Scientist: The binder covers a mostly helical surface of a VRR-NUC domain protein, where hydrophobic side chains lie among charged ones.

The target is: MIKQRNKKGLLEYYLADQPKATSKQKSRLEKYEQKDLNFHCKHQFPEHYDSCFHIVNESGKSGSAQYGAELNARGRKPGVPDWFVMVPIGKYHGLIVELKREYKKDGRPTPAEIIFMQRQESLGYKCIIAYGFRAALIAINDYLTDNID

The starting 64-residue minibinder is: NELLEFIDDFDEFLAKRAPELFKMDPENMTPEQEKAYEELKDKLWKEFMKEQKKKKKKKGGKKK

Co-folded model of the target and the binder:
Amino acid sequence: MIKQRNKKGLLEYYLADQPKATSKQKSRLEKYEQKDLNFHCKHQFPEHYDSCFHIVNESGKSGSAQYGAELNARGRKPGVPDWFVMVPIGKYHGLIVELKREYKKDGRPTPAEIIFMQRQESLGYKCIIAYGFRAALIAINDYLTDNID
Amino acid sequence: NELLEFIDDFDEFLAKRAPELFKMDPENMTPEQEKAYEELKDKLWKEFMKEQKKKKKKKGGKKK
């Protein structure tokens, strides 16, 4: 497991065996990483699972501009990460996880996601970018055991 | 890492008990198939944990 601060000052977790940027090998879509993250949070962190949740920020099945506008009117914001651990540990108010596909070449955080996470860190939350659910689980475990720094 | 090893042990357990889970195309599952997949994984996790508890008793117990 590689644990590294990126050029934007955010902590990244990823498996060491990353394919080259030119590789045709693709990782699973993010939604499958989300399902495995939820499964393992449920079973491996049962004492905290009810304080963990997925933040739904996609437009759903319709994907219509009208439905998207309604979500925005209800307070949906750009760049909100997918997973929140609402458990204070040490100096942090909680952990915010941006879950990505396992291969860094298959997707990076957007500028909106970077800005959002940097803001939350200034407010006393810990933010991490996790490439794959295995990376996310290690980061959550490091956080819950006060070893994230 | 102990957590990663535990995840890998569960994947090995799944491969032995339900190899069909690794042959399913996740992009072409119906909602009913996805529910059945998730229910089967939850069931197999419970069985895996029973085996892990037996394994701990053999290693951590002072039984002869």

Colleague: All structures and outcomes here are computed estimates, and none has been measured. Changes are to the binder, and the residues they contact are the target's. Each mutant is compared with the template, the best design so far.

Scientist: N1 grazes I138, while L4, in the binder's first helix, rests against R134 and I138. How would N1H+L4F change engagement?

Colleague: It sharply weakens predicted engagement. No reliable binding arrangement emerges, so contacts can't explain why.

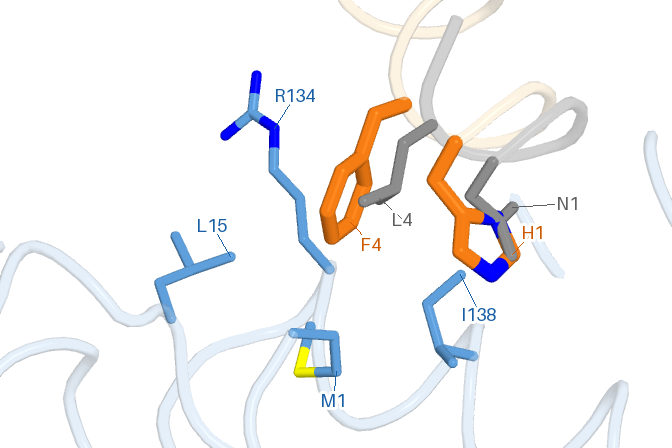
L4F and N1H near target R134 and I138, with old side chains gray, new ones orange and target residues blue. Dashes in these pictures mark polar contacts in a single prediction; a bond that most other predictions lack is treated as absent in the text.

Scientist: K23 has no steady partner. In helix three, E34 forms a salt bridge with target K35, and D42 pairs with target K42 and hydrogen-bonds to H43. How does binding shift with K23A+E34Q+D42E?

Colleague: Upward, by prediction, making this the template. Q34 only brushes K35, but E42 keeps both polar links and adds F39. Glutamate's extra reach may help, though no change is tested alone.

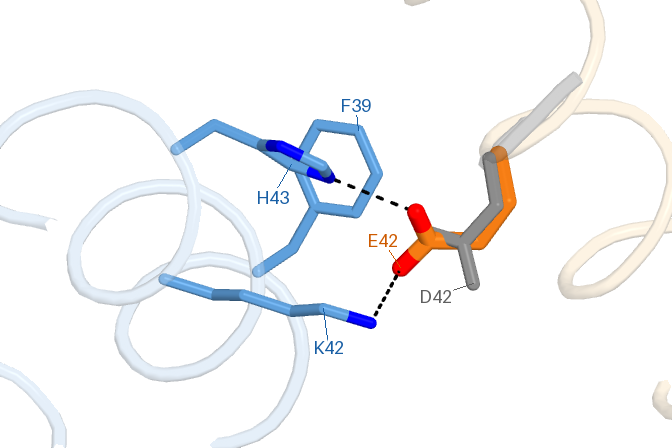
D42E beside target F39, K42 and H43.

Scientist: In helix one, F6 touches Q44, and I7 contacts H40 and F133. Does F6S+I7L sacrifice strength?

Colleague: No, predicted strength is about preserved, and the template stays. S6 scarcely reaches Q44, while L7 trades F133 for R134 and L137. The ring at position 6 seems dispensable.

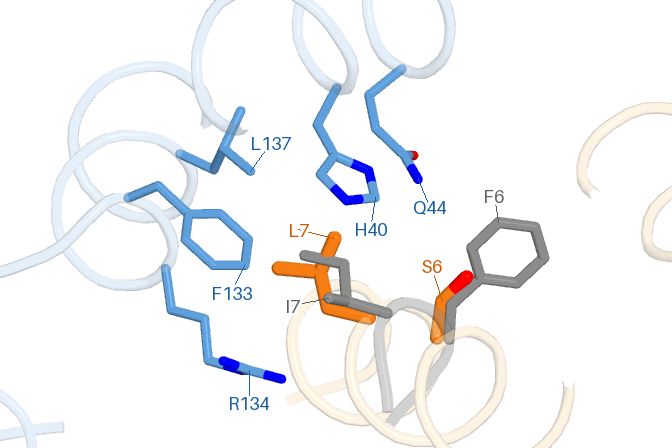
I7L and F6S with target H40, Q44, F133, R134 and L137.

Scientist: L4 covers R134 and I138, F6 meets Q44, and loop residue E27 hydrogen-bonds to Y32. Does L4T+F6W+E27K gain or lose affinity?

Colleague: It loses predicted affinity. T4 keeps its partners, but W6 leaves Q44 and K27 hardly touches Y32. Lysine cannot accept a hydrogen bond as glutamate can, which may contribute.

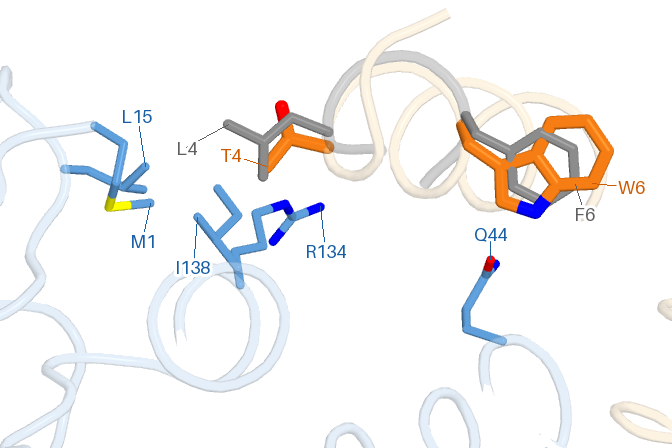
L4T and F6W with target Q44, R134 and I138.

Scientist: Binder D8 pairs with R134, Q34 brushes target K35, and the binder's own K35 has no steady contact. True or false: D8Q+Q34E+K35R would favor binding.

Colleague: False; it is predicted to disfavor binding. E34 regains its salt bridge, but neutral Q8 loses R134 and E27 leaves Y32. Those losses may outweigh the gain.

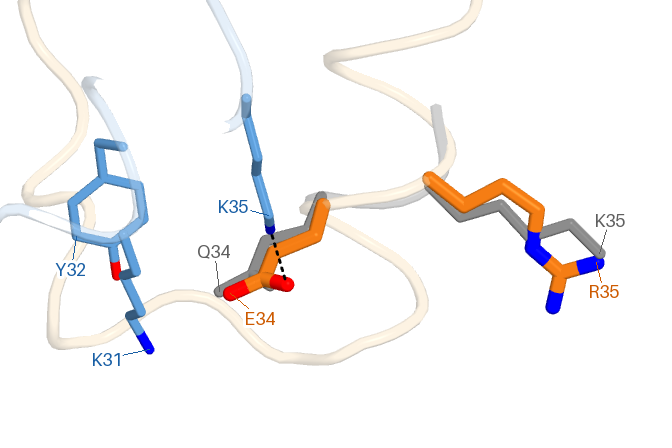
Q34E and K35R near target K31, Y32 and K35.

Scientist: F10 lies against F39 and H40, E27 holds Y32, and E38 pairs with target K35. What would F10V+E27R+E38A do to engagement?

Colleague: Modelled engagement weakens greatly. V10 keeps only H40, while R27 and A38 have no steady partners. Losing aromatic packing and acidic contacts together probably explains it.

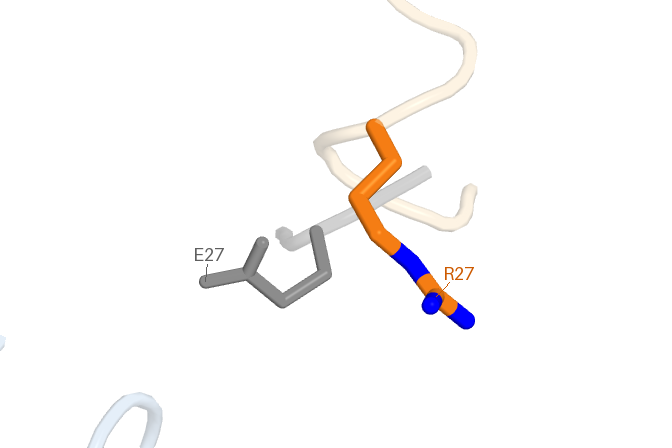
E27R, with the old binder laid onto the new pose and no target residue close enough to draw.

Scientist: N1 skims I138, L4 contacts R134 and I138, and F6 touches Q44. Which way, if any, does N1K+L4A+F6L shift binding?

Colleague: Downward, in the prediction. K1 loses contact, A4 barely reaches I138, and L6 grazes Q44. Alanine may be too short to cover that hydrophobic spot.

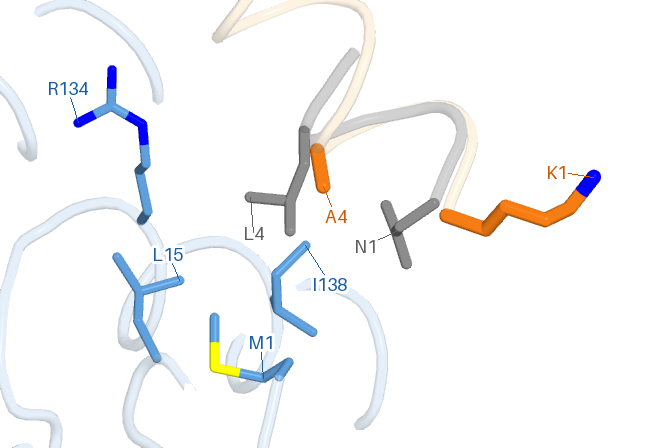
L4A and N1K near target R134 and I138.

Scientist: F6 meets Q44, I7 sits against H40 and F133, and D11 pairs with R134. Does F6L+I7V+D11E cost strength?

Colleague: No, predicted strength improves, and this becomes the template. All those contacts persist, although E11 approaches the like-charged D36. Binder L3 also reaches target F45, so smaller side chains may let the helix settle better.

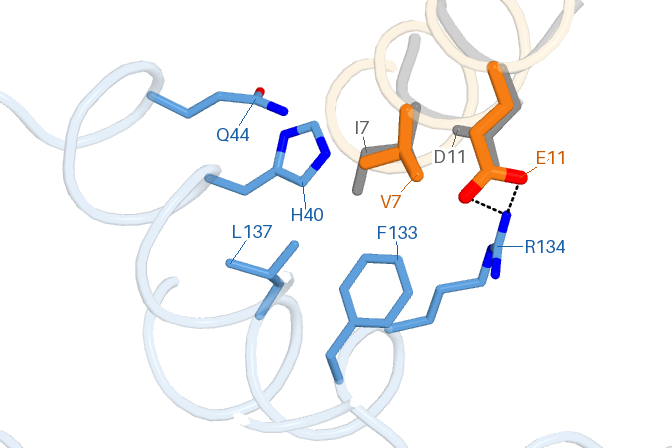
I7V and D11E with target H40, F133 and R134.

Scientist: F10 touches F39, E11 pairs with R134, and binder W45, in helix three, lies on F39 and H43. Is affinity gained or lost with F10Y+E11D+W45F?

Colleague: Much predicted affinity is lost. The same partners remain, so contacts don't explain it. Perhaps the smaller ring at position 45 covers less surface.

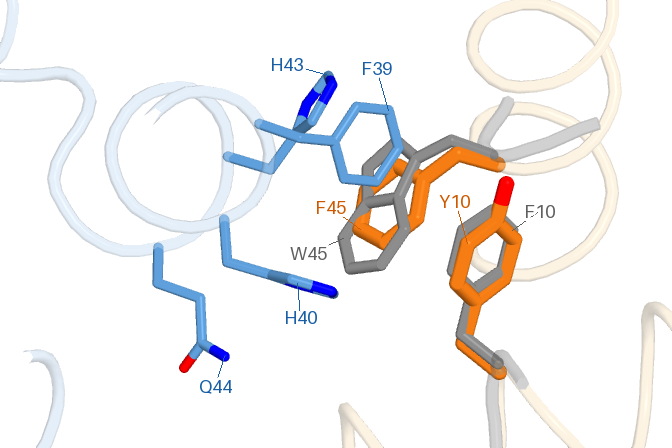
W45F and F10Y with target F39, H40, H43 and Q44.

Scientist: L3 nestles among target Q44, F45, L137 and I138, while F10 meets F39. True or false: L3F+F10H would favor binding.

Colleague: False; predicted binding falls. F3 gains N141 and a backbone hydrogen bond to Q44 but leaves L137 and I138. H10 keeps F39, though its more polar ring may suit it less.

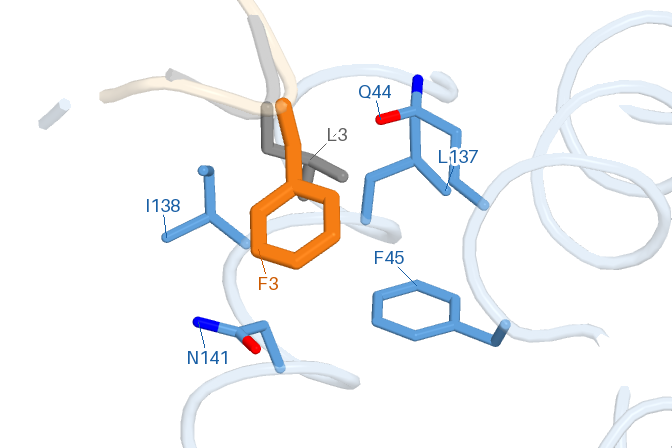
L3F with target Q44, F45, L137, I138 and N141.

Scientist: L4 contacts R134 and I138, V7 contacts H40 and F133, and loop residue P26 rests on Y32. How would L4M+V7I+P26S affect engagement?

Colleague: It weakens predicted engagement. M4 and I7 retain those partners, but S26 and E27 slip from Y32, and E11 loses its salt bridge. Proline's rigid ring may help position the loop.

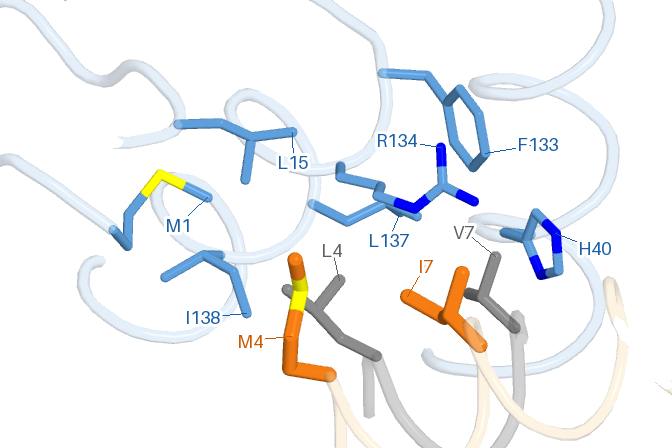
V7I and L4M with target H40, F133, R134, L137 and I138.

Scientist: V7 touches H40 and F133, P26 touches Y32, and W45 spans F39 and H43. Can you tell me how binding shifts with V7L+P26F+W45Q?

Colleague: Steeply downward, as modelled. L7 moves to R134 and L137, F26 adds R28, and Q45 hydrogen-bonds to D36 but loses H43. That bond probably cannot replace tryptophan's broad face.

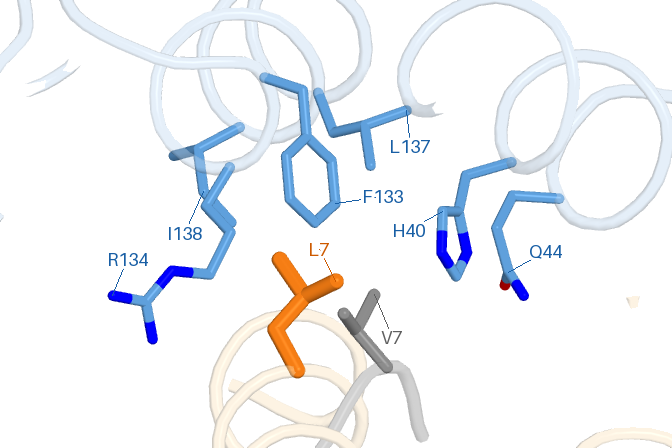
V7L with target H40, F133, R134 and L137.

Scientist: E38 grazes target K35, K41 pairs with D36 and leans on F39, and W45 covers F39 and H43. Does E38W+K41L+W45L sacrifice strength?

Colleague: Yes, predicted strength drops heavily, with no dependable docking. Removing both the lysine's charge and the tryptophan ring at position 45 plausibly unseats helix three.

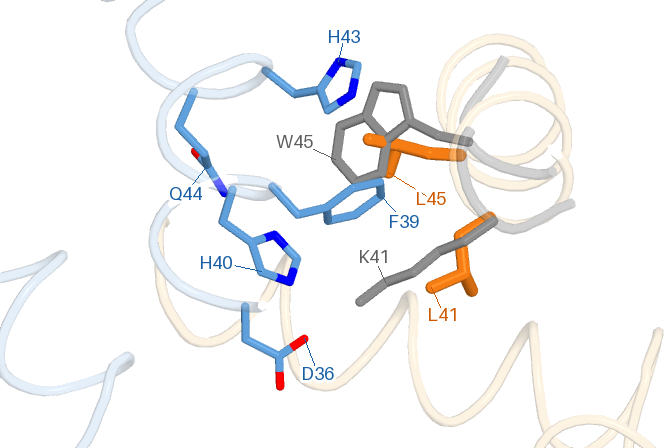
W45L and K41L with target D36, F39 and H43.

Scientist: L3 contacts target Q44, F45, L137 and I138, V7 meets H40 and F133, and L21, in helix two, has no steady partner. Explain how affinity fares with L3F+V7L+L21Y.

Colleague: Expected affinity falls far. F3 keeps those partners, L7 swaps F133 for R134 and L137, and Y21 makes no steady contact. Leucine at position 7 was tolerated earlier, so crowding alongside F3 is only a guess.

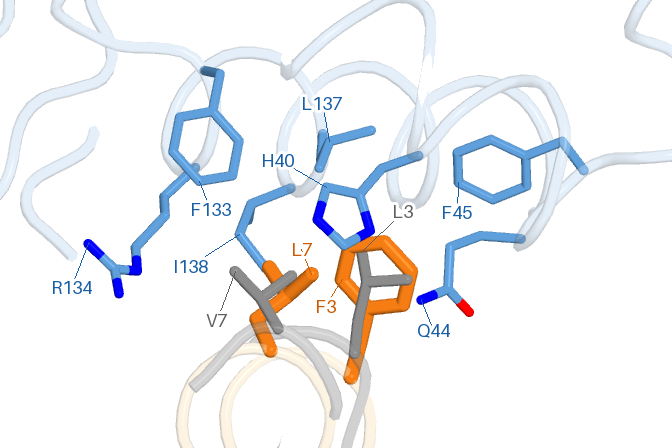
L3F and V7L with target H40, F45, F133, R134, L137 and I138.

Scientist: L3 occupies that largely hydrophobic patch, and E38 brushes target K35. True or false: L3E+E38I would favor binding.

Colleague: False; it strongly disfavors predicted binding. E3 only skims Q44 and N141, I38 loses contact, and E11 and E27 release R134 and Y32. Charge likely suits the patch poorly.

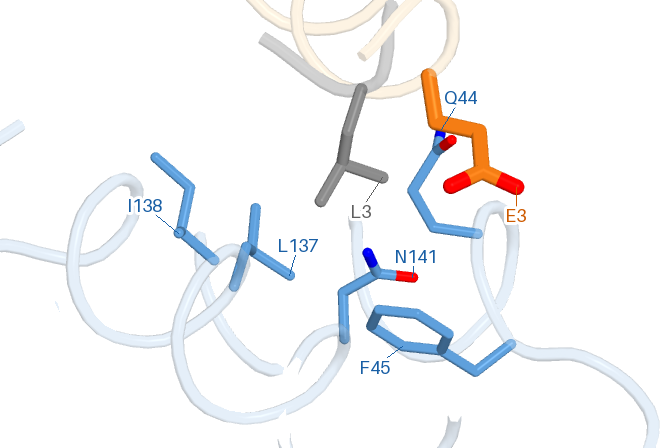
L3E with target Q44, F45, L137, I138 and N141.

Scientist: Neither D9, in helix one, nor K46, in helix three, steadily touches the target. How would D9A+K46P change engagement?

Colleague: It strengthens predicted engagement and becomes the template. Neither new residue makes steady contact, but Q34 now hydrogen-bonds to target K35, and E38 packs against it. The effect seems indirect: alanine favors helices, while proline may reshape helix three.

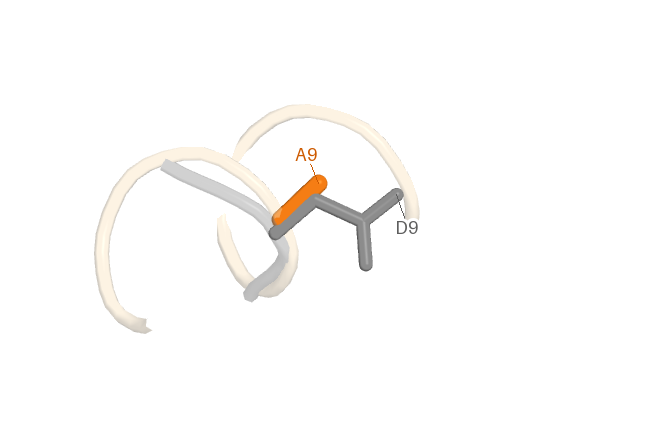
D9A, with no target residue close enough to draw.

Scientist: L4 lies on R134 and I138, and D8 pairs with R134. Does binding shift with L4P+D8Y?

Colleague: It shifts far downward in the model. P4 keeps only I138, and Y8 touches R134 without a salt bridge. Lost charge pairing and a proline-distorted helix could both contribute.

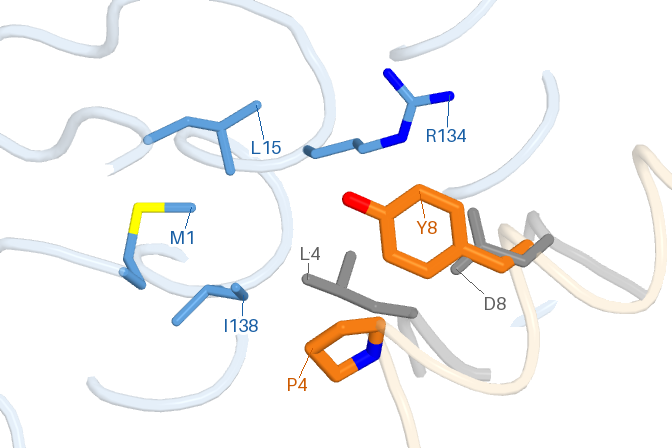
L4P and D8Y with target R134 and I138.

Scientist: L3 now contacts target Q44, F45 and N141, and V7 meets H40 and F133. Does L3Y+V7N give up strength?

Colleague: Yes, predicted strength falls sharply, and no trustworthy complex forms. Polar groups may be costly to bury here.

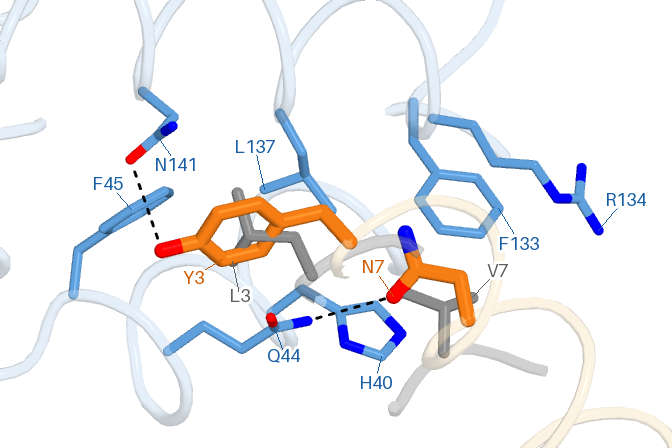
L3Y and V7N with target H40, Q44, F45, F133 and N141.

Scientist: Which design comes out best overall?

Colleague: The one carrying F6L+I7V+D9A+D11E+K23A+E34Q+D42E+K46P, predicted with a confident interface to bind far better than the start.

Its sequence is: NELLELVDAFEEFLAKRAPELFAMDPENMTPEQQKAYEELKEKLWPEFMKEQKKKKKKKGGKKK

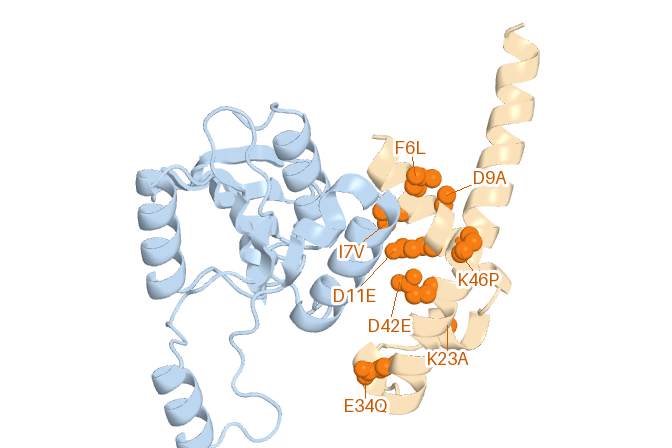
The final complex, target pale blue and binder pale orange, with side chains that differ from the start as orange spheres.

Scientist: So what does this target want from a binder?

Colleague: Changes came in groups, so individual preferences are inferences. The predictions favor aliphatic L3, L4 and V7 against target F45, I138 and F133, with acids at binder positions 8 and 11 facing R134. Position 6 is more forgiving. Binder F10 and W45 supply rings around target F39, while P26 and E27 hold Y32. Binder K41 pairs with target D36, and E42 with target K42 and H43.

The predictions argue against aromatic or charged residues at binder position 3, proline at 4, polar groups at 7, neutralizing 8, positive charge at 27, and shrinking the tryptophan at 45.